Target, a cupin domain protein from Egicoccus halophilus: MPFRGSDRDGTRQSGAHMNEQASSNPNVDERTPTPPVDLQEVGTQLMEEARGHDSGRAALTLTPTGGGPLKQTLLALCAGQGLAEHPSPGPATIQVLTGVGTLTSGGDELRLTPGSWAPVPLDRHAVSAEEDLLALLTVVPGTR

Starting nanobody, numbered sequentially: EVQLVESGGGLVQAGGSLRLSCVASGITIGNDLMAWYRQPPGNERDWVATIIFKTTKYADSVKGRFTVSRDNAKNTLYLQMNSLEPEDTATYYCWDYVRDIWGQGTLVTVSS

All structures and binding effects here are computed, not measured.

## Trial 1

Problem: Binder T55, in CDR2, touches target E41 and hydrogen-bonds to Q45. Binder Y97, in CDR3, touches target L62 and P64 and hydrogen-bonds to L62's backbone. Are T55I and Y97F expected to increase affinity?

Solution: No; a large decrease is expected, with no reliable pose. Both substitutions remove hydroxyls, so lost hydrogen bonds may be responsible. The starting design remains the template, the best so far.

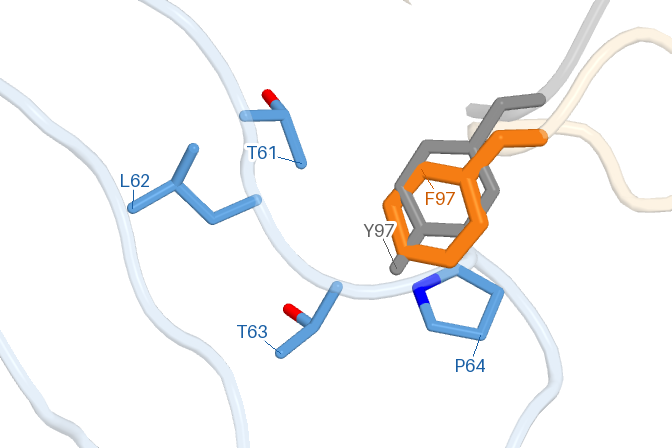
Y97F near target L62 and P64, with the old side chain gray, the new one orange and the target blue. These views use one predicted model apiece and draw its polar contacts as dashes; only those that persist from model to model count as bonds in the text.

## Trial 2

Problem: Binder F53, in CDR2, rests against target V42, Q45 and L46. Does binding improve with F53L and Y97I?

Solution: No, it is predicted to be far worse, and the placement is uncertain. Isoleucine cannot supply Y97's hydrogen bond, though either substitution could be responsible.

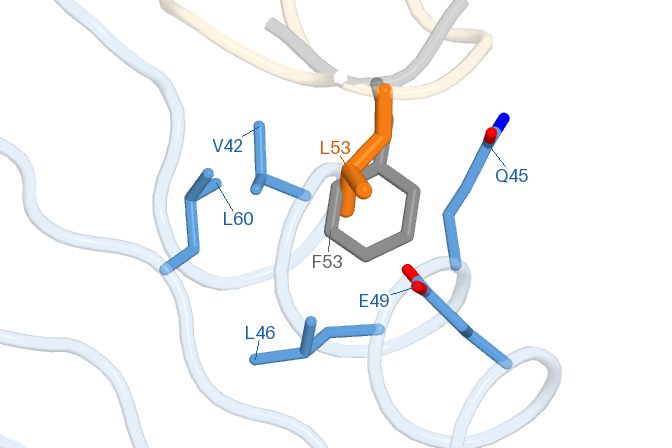
F53L near target V42, Q45 and L46.

## Trial 3

Problem: Binder T55 meets the target helix at E41 and Q45. Is T55V a help, a hindrance or neither?

Solution: A predicted hindrance. Valine touches target E41 and V42, but the hydrogen bonds from binder positions 54 and 55 to target Q45 disappear. So small a side chain probably buries too little to compensate.

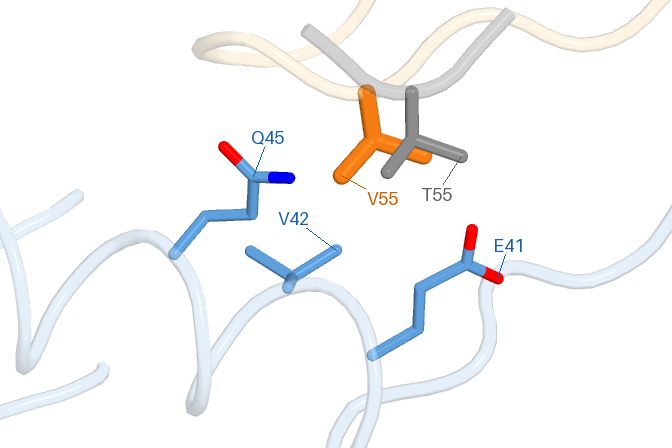
T55V near target E41, V42 and Q45.

## Trial 4

Problem: Binder V98, in CDR3, pairs backbone to backbone with target T65. Is V98I expected to raise affinity?

Solution: No; little change is expected. Isoleucine adds contact with target T61 and keeps the pairing, which needs no particular side chain. The template keeps valine.

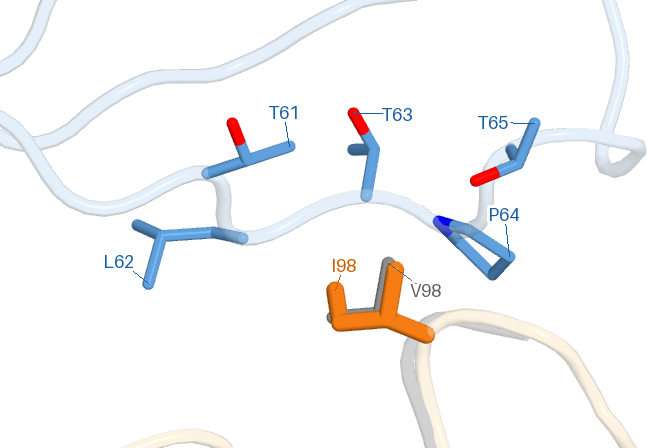
V98I near target T61 and T65.

## Trial 5

Problem: Binder L33, in CDR1, only grazes target V37. Does the nanobody bind better with L33I?

Solution: No, far worse by prediction, with no dependable pose. The contacts do not explain this; branching nearer the backbone might disturb the binder's own shape.

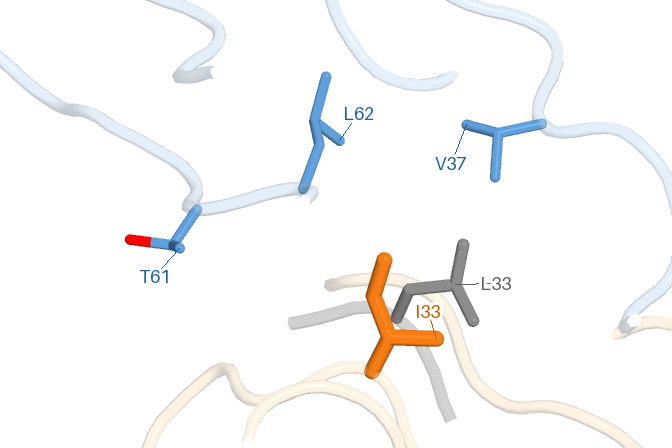
L33I near target V37, T61 and L62.

## Trial 6

Problem: Binder F53 lies on target V42, Q45 and L46. What is the verdict on F53V?

Solution: A predicted help, and the template takes it. Valine keeps all three contacts, while binder I52 reaches target V37, and binder N31 and K54 gain a contact and a salt bridge, respectively, with target E49. Less bulk may let CDR2 settle closer.

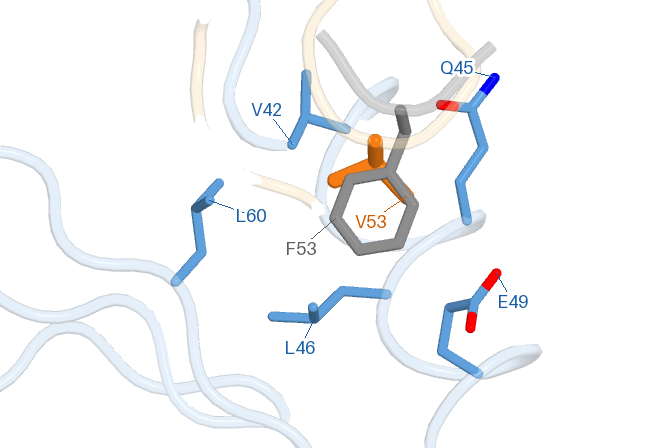
F53V near target V42, Q45, L46 and E49.

## Trial 7

Problem: Binder Y97 hydrogen-bonds to target L62, while D100, in CDR3, brushes target V28. Should Y97F and D100R increase affinity?

Solution: No; a decrease is expected. Arginine forms a salt bridge with target E30 and bonds to G66's backbone, but phenylalanine loses L62. The pose moves, and binder framework residue Y37 loses target R31 and T32. These losses apparently outweigh the gains.

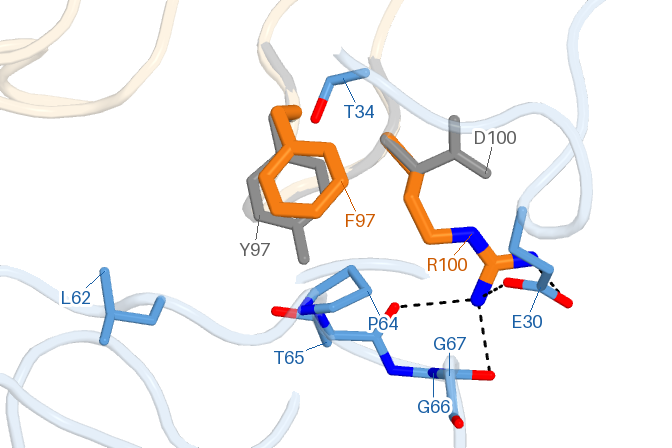
D100R and Y97F near target E30, L62, P64 and G66.

## Trial 8

Problem: Binder I52, in CDR2, nestles among target V37, V42 and L60, and binder Y97 lies on target L62 and P64. Is binding better with I52L and Y97D?

Solution: No, it is modelled as far worse, without a convincing pose. Aspartate puts charge against nonpolar residues, and leucine may fit differently; their effects cannot be separated.

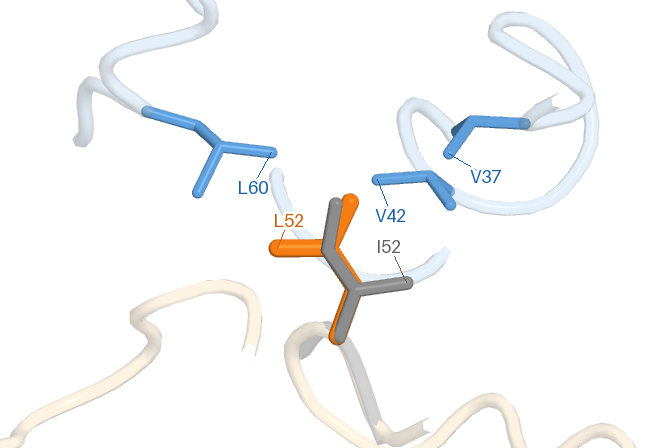
I52L near target V37, V42 and L60.

## Trial 9

Problem: Binder T55 contacts target E41 and Q45, and binder V98 contacts target T61 and T65. Do T55Y and V98I help or hinder?

Solution: They are predicted to help, and both enter the template. Tyrosine gives up the Q45 bonds but spans target V37, E41 and V42. Binder Y37 and K57 gain hydrogen bonds to target T34 and P36, respectively. Isoleucine keeps valine's contacts and was neutral alone earlier, so the broad ring likely matters more.

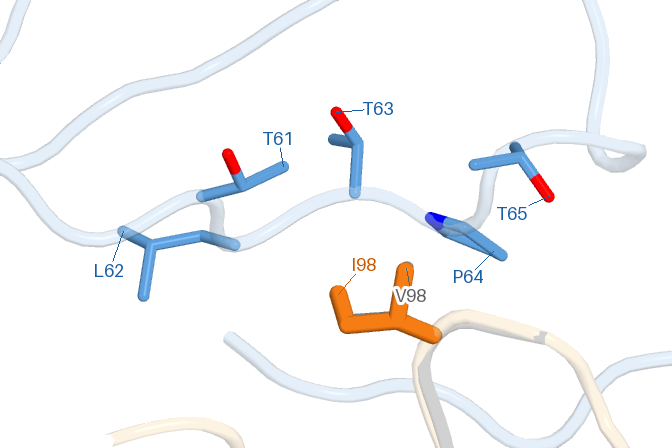
V98I near target T61 and T65.

## Trial 10

Problem: Binder Y55 covers target V37, E41 and V42, while R99, in CDR3, skims target T65. Are Y55D and R99N expected to raise affinity?

Solution: No; a large drop is expected, and no clear pose emerges. Losing the ring and placing a negative charge near target E41 is a plausible cause, though R99N may contribute.

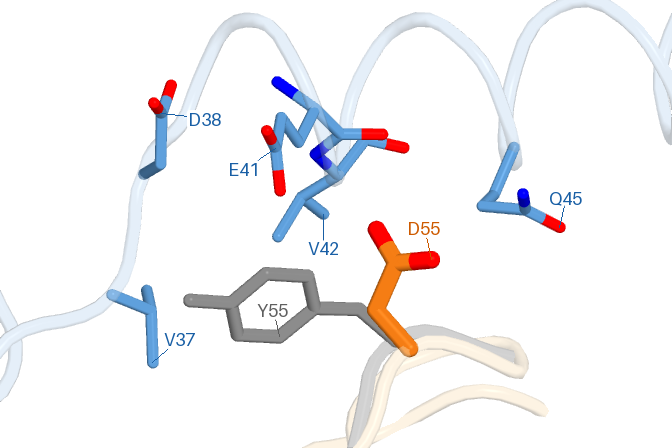
Y55D near target V37, E41 and V42.

## Trial 11

Problem: Binder W95, in CDR3, leans on target R31. Does W95F give better binding?

Solution: No, worse binding is predicted. Phenylalanine still touches R31, but the pose changes: binder Y97 loses its contact and hydrogen bond with target L62, which binder I98 now touches. The larger tryptophan may brace CDR3.

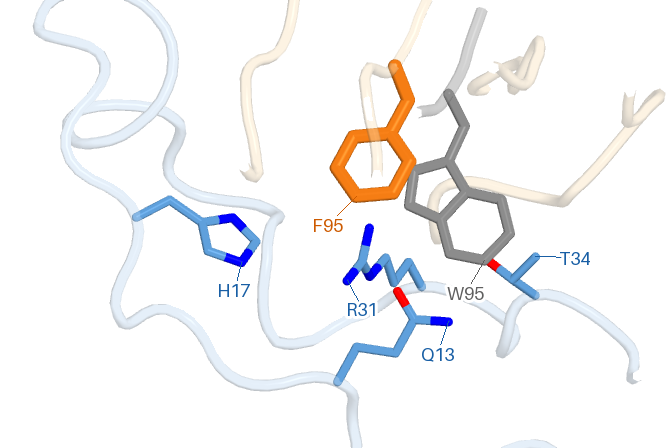
W95F near target R31 and T34.

## Trial 12

Problem: Binder V53 touches target Q45 and L46, and binder D100 hardly reaches target R8. What is the verdict on V53E with D100Q?

Solution: A large predicted hindrance, leaving the pose unresolved. Glutamate may be unwelcome beside nonpolar target L46 and acidic E49, but it is not tested alone.

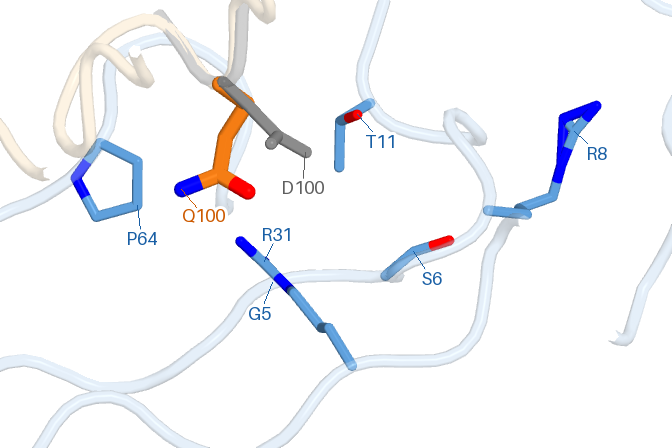
D100Q near target R8, R31 and P64.

## Trial 13

Problem: Binder Y97 holds target L62 and P64, while binder R99 scarcely meets target T65. Should Y97H and R99H increase affinity?

Solution: Yes, an increase is expected, and both join the template. H97 keeps the L62 backbone bond and the P64 contact; H99 remains peripheral. In an altered pose, binder I98 takes over the packing against target L62. A smaller polar ring may make room, though neither substitution is isolated.

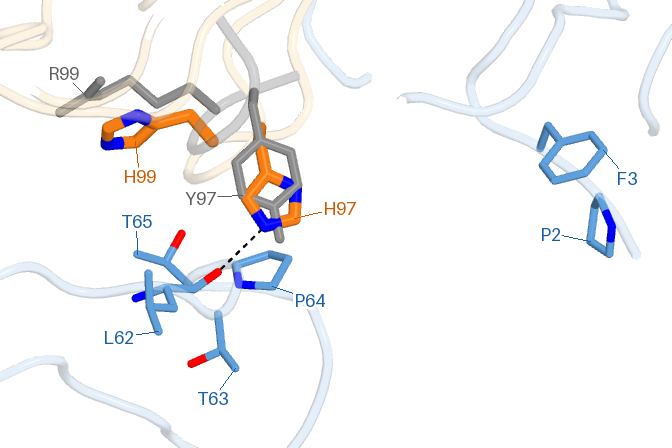
Y97H and R99H near target L62, P64 and T65.

## Trial 14

Problem: Binder Y55 spans target V37, E41 and V42, and binder I98 touches target T61 and L62 and bonds to T65. Does binding improve with Y55D and I98T?

Solution: No, it is computed to be far worse. The binder moves, aspartate sits near the like charge of target E41, and threonine loses L62 and one T65 bond. Repulsion and reduced nonpolar contact probably both count.

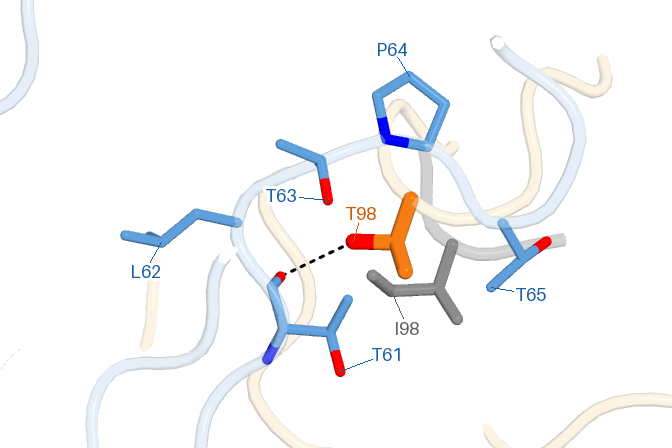
I98T near target T61, L62 and T65.

## Trial 15

Problem: Binder L33 grazes target T34 and V37, while binder Y55 rests on target V37, E41 and V42. Are L33E and Y55I a help or a hindrance?

Solution: A predicted hindrance. Glutamate stays marginal, and isoleucine trades target V37 for Q45. In the shifted pose, binder K57 gains a salt bridge with target E41, but hydrogen bonds to target T34 and P36 are lost. The ring's reach may be missed.

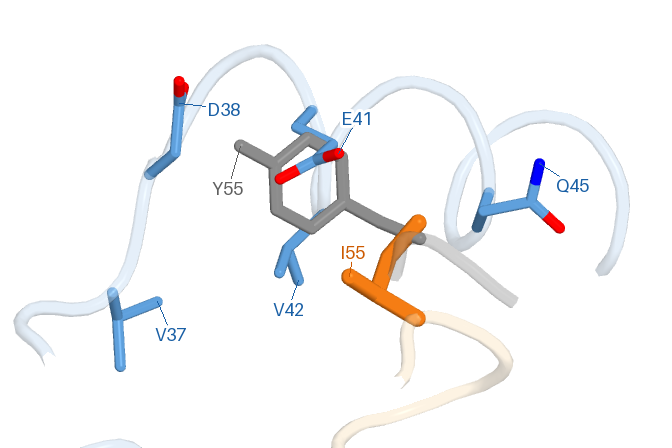
Y55I near target V37, E41, V42 and Q45.

## Trial 16

Problem: Binder Y55 contacts target V37, E41 and V42, and binder H97 contacts target L62 and P64. Are Y55T and H97Y expected to strengthen binding?

Solution: No; a large decrease is expected from restoring these starting residues. Threonine touches only target E41. Tyrosine keeps the L62 bond, but the binder shifts and its I98 loses one bond to target T65. Reduced helix coverage is a likely contributor.

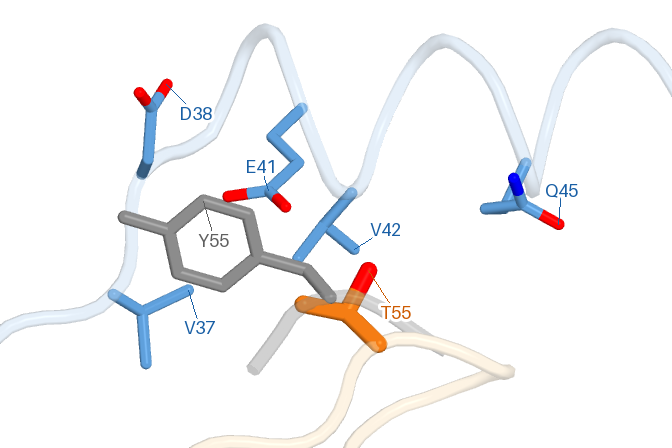
Y55T near target V37, E41 and V42.

## Trial 17

Problem: Binder I52 touches target V42 and L60, and binder V53 touches target Q45, L46 and L60. Is binding better with I52L and V53R?

Solution: No, it is predicted to be far worse. Leucine swaps target V42 for V37. Arginine forms a salt bridge with target E49 but leaves Q45 and L46, and binder N31 loses its E49 bond as the pose moves. The salt bridge seemingly cannot repay the lost fit.

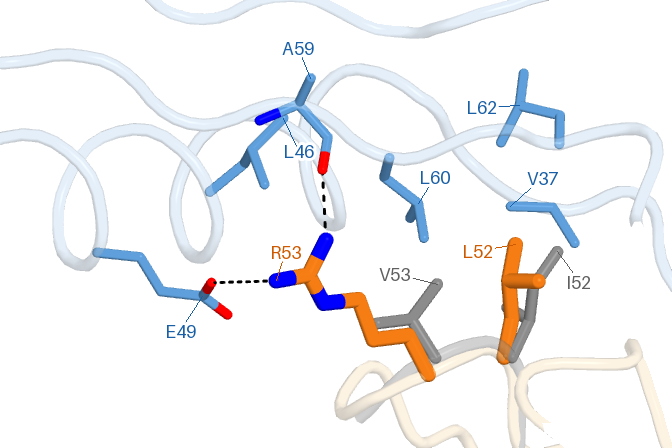
V53R and I52L near target V37, L46, E49 and L60.

## What the target wants

The best design comes from trial 13 and carries F53V, T55Y, Y97H, V98I and R99H. It is predicted to bind far better than the start, with a moderately confident interface.

Final sequence: EVQLVESGGGLVQAGGSLRLSCVASGITIGNDLMAWYRQPPGNERDWVATIIVKYTKYADSVKGRFTVSRDNAKNTLYLQMNSLEPEDTATYYCWDHIHDIWGQGTLVTVSS

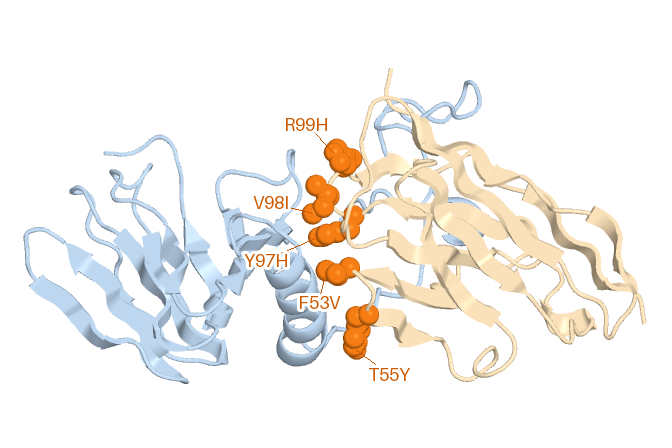
The final complex, with the target pale blue, the binder pale orange and the substituted side chains as orange spheres.

Against the target's V37, E41–L46 helical stretch and L60, the predictions favor binder I52, a compact nonpolar residue at 53 and a broad ring at 55. Along target T61–T65, they favor a ring at binder 97 that can hydrogen-bond to L62's backbone, and a branched nonpolar residue at 98 whose backbone pairs with T65.

Binder framework residues Y37, E44, R45, W47 and W102, with K57, hold the target's E30–P36 loop, and binder N31 bonds to target E49, though none of these is varied.

The predictions favor keeping binder L33 and W95. They weigh against charge at 53, an acid or small residue at 55, and losing the hydrogen bond at 97, although most of that evidence comes from paired substitutions.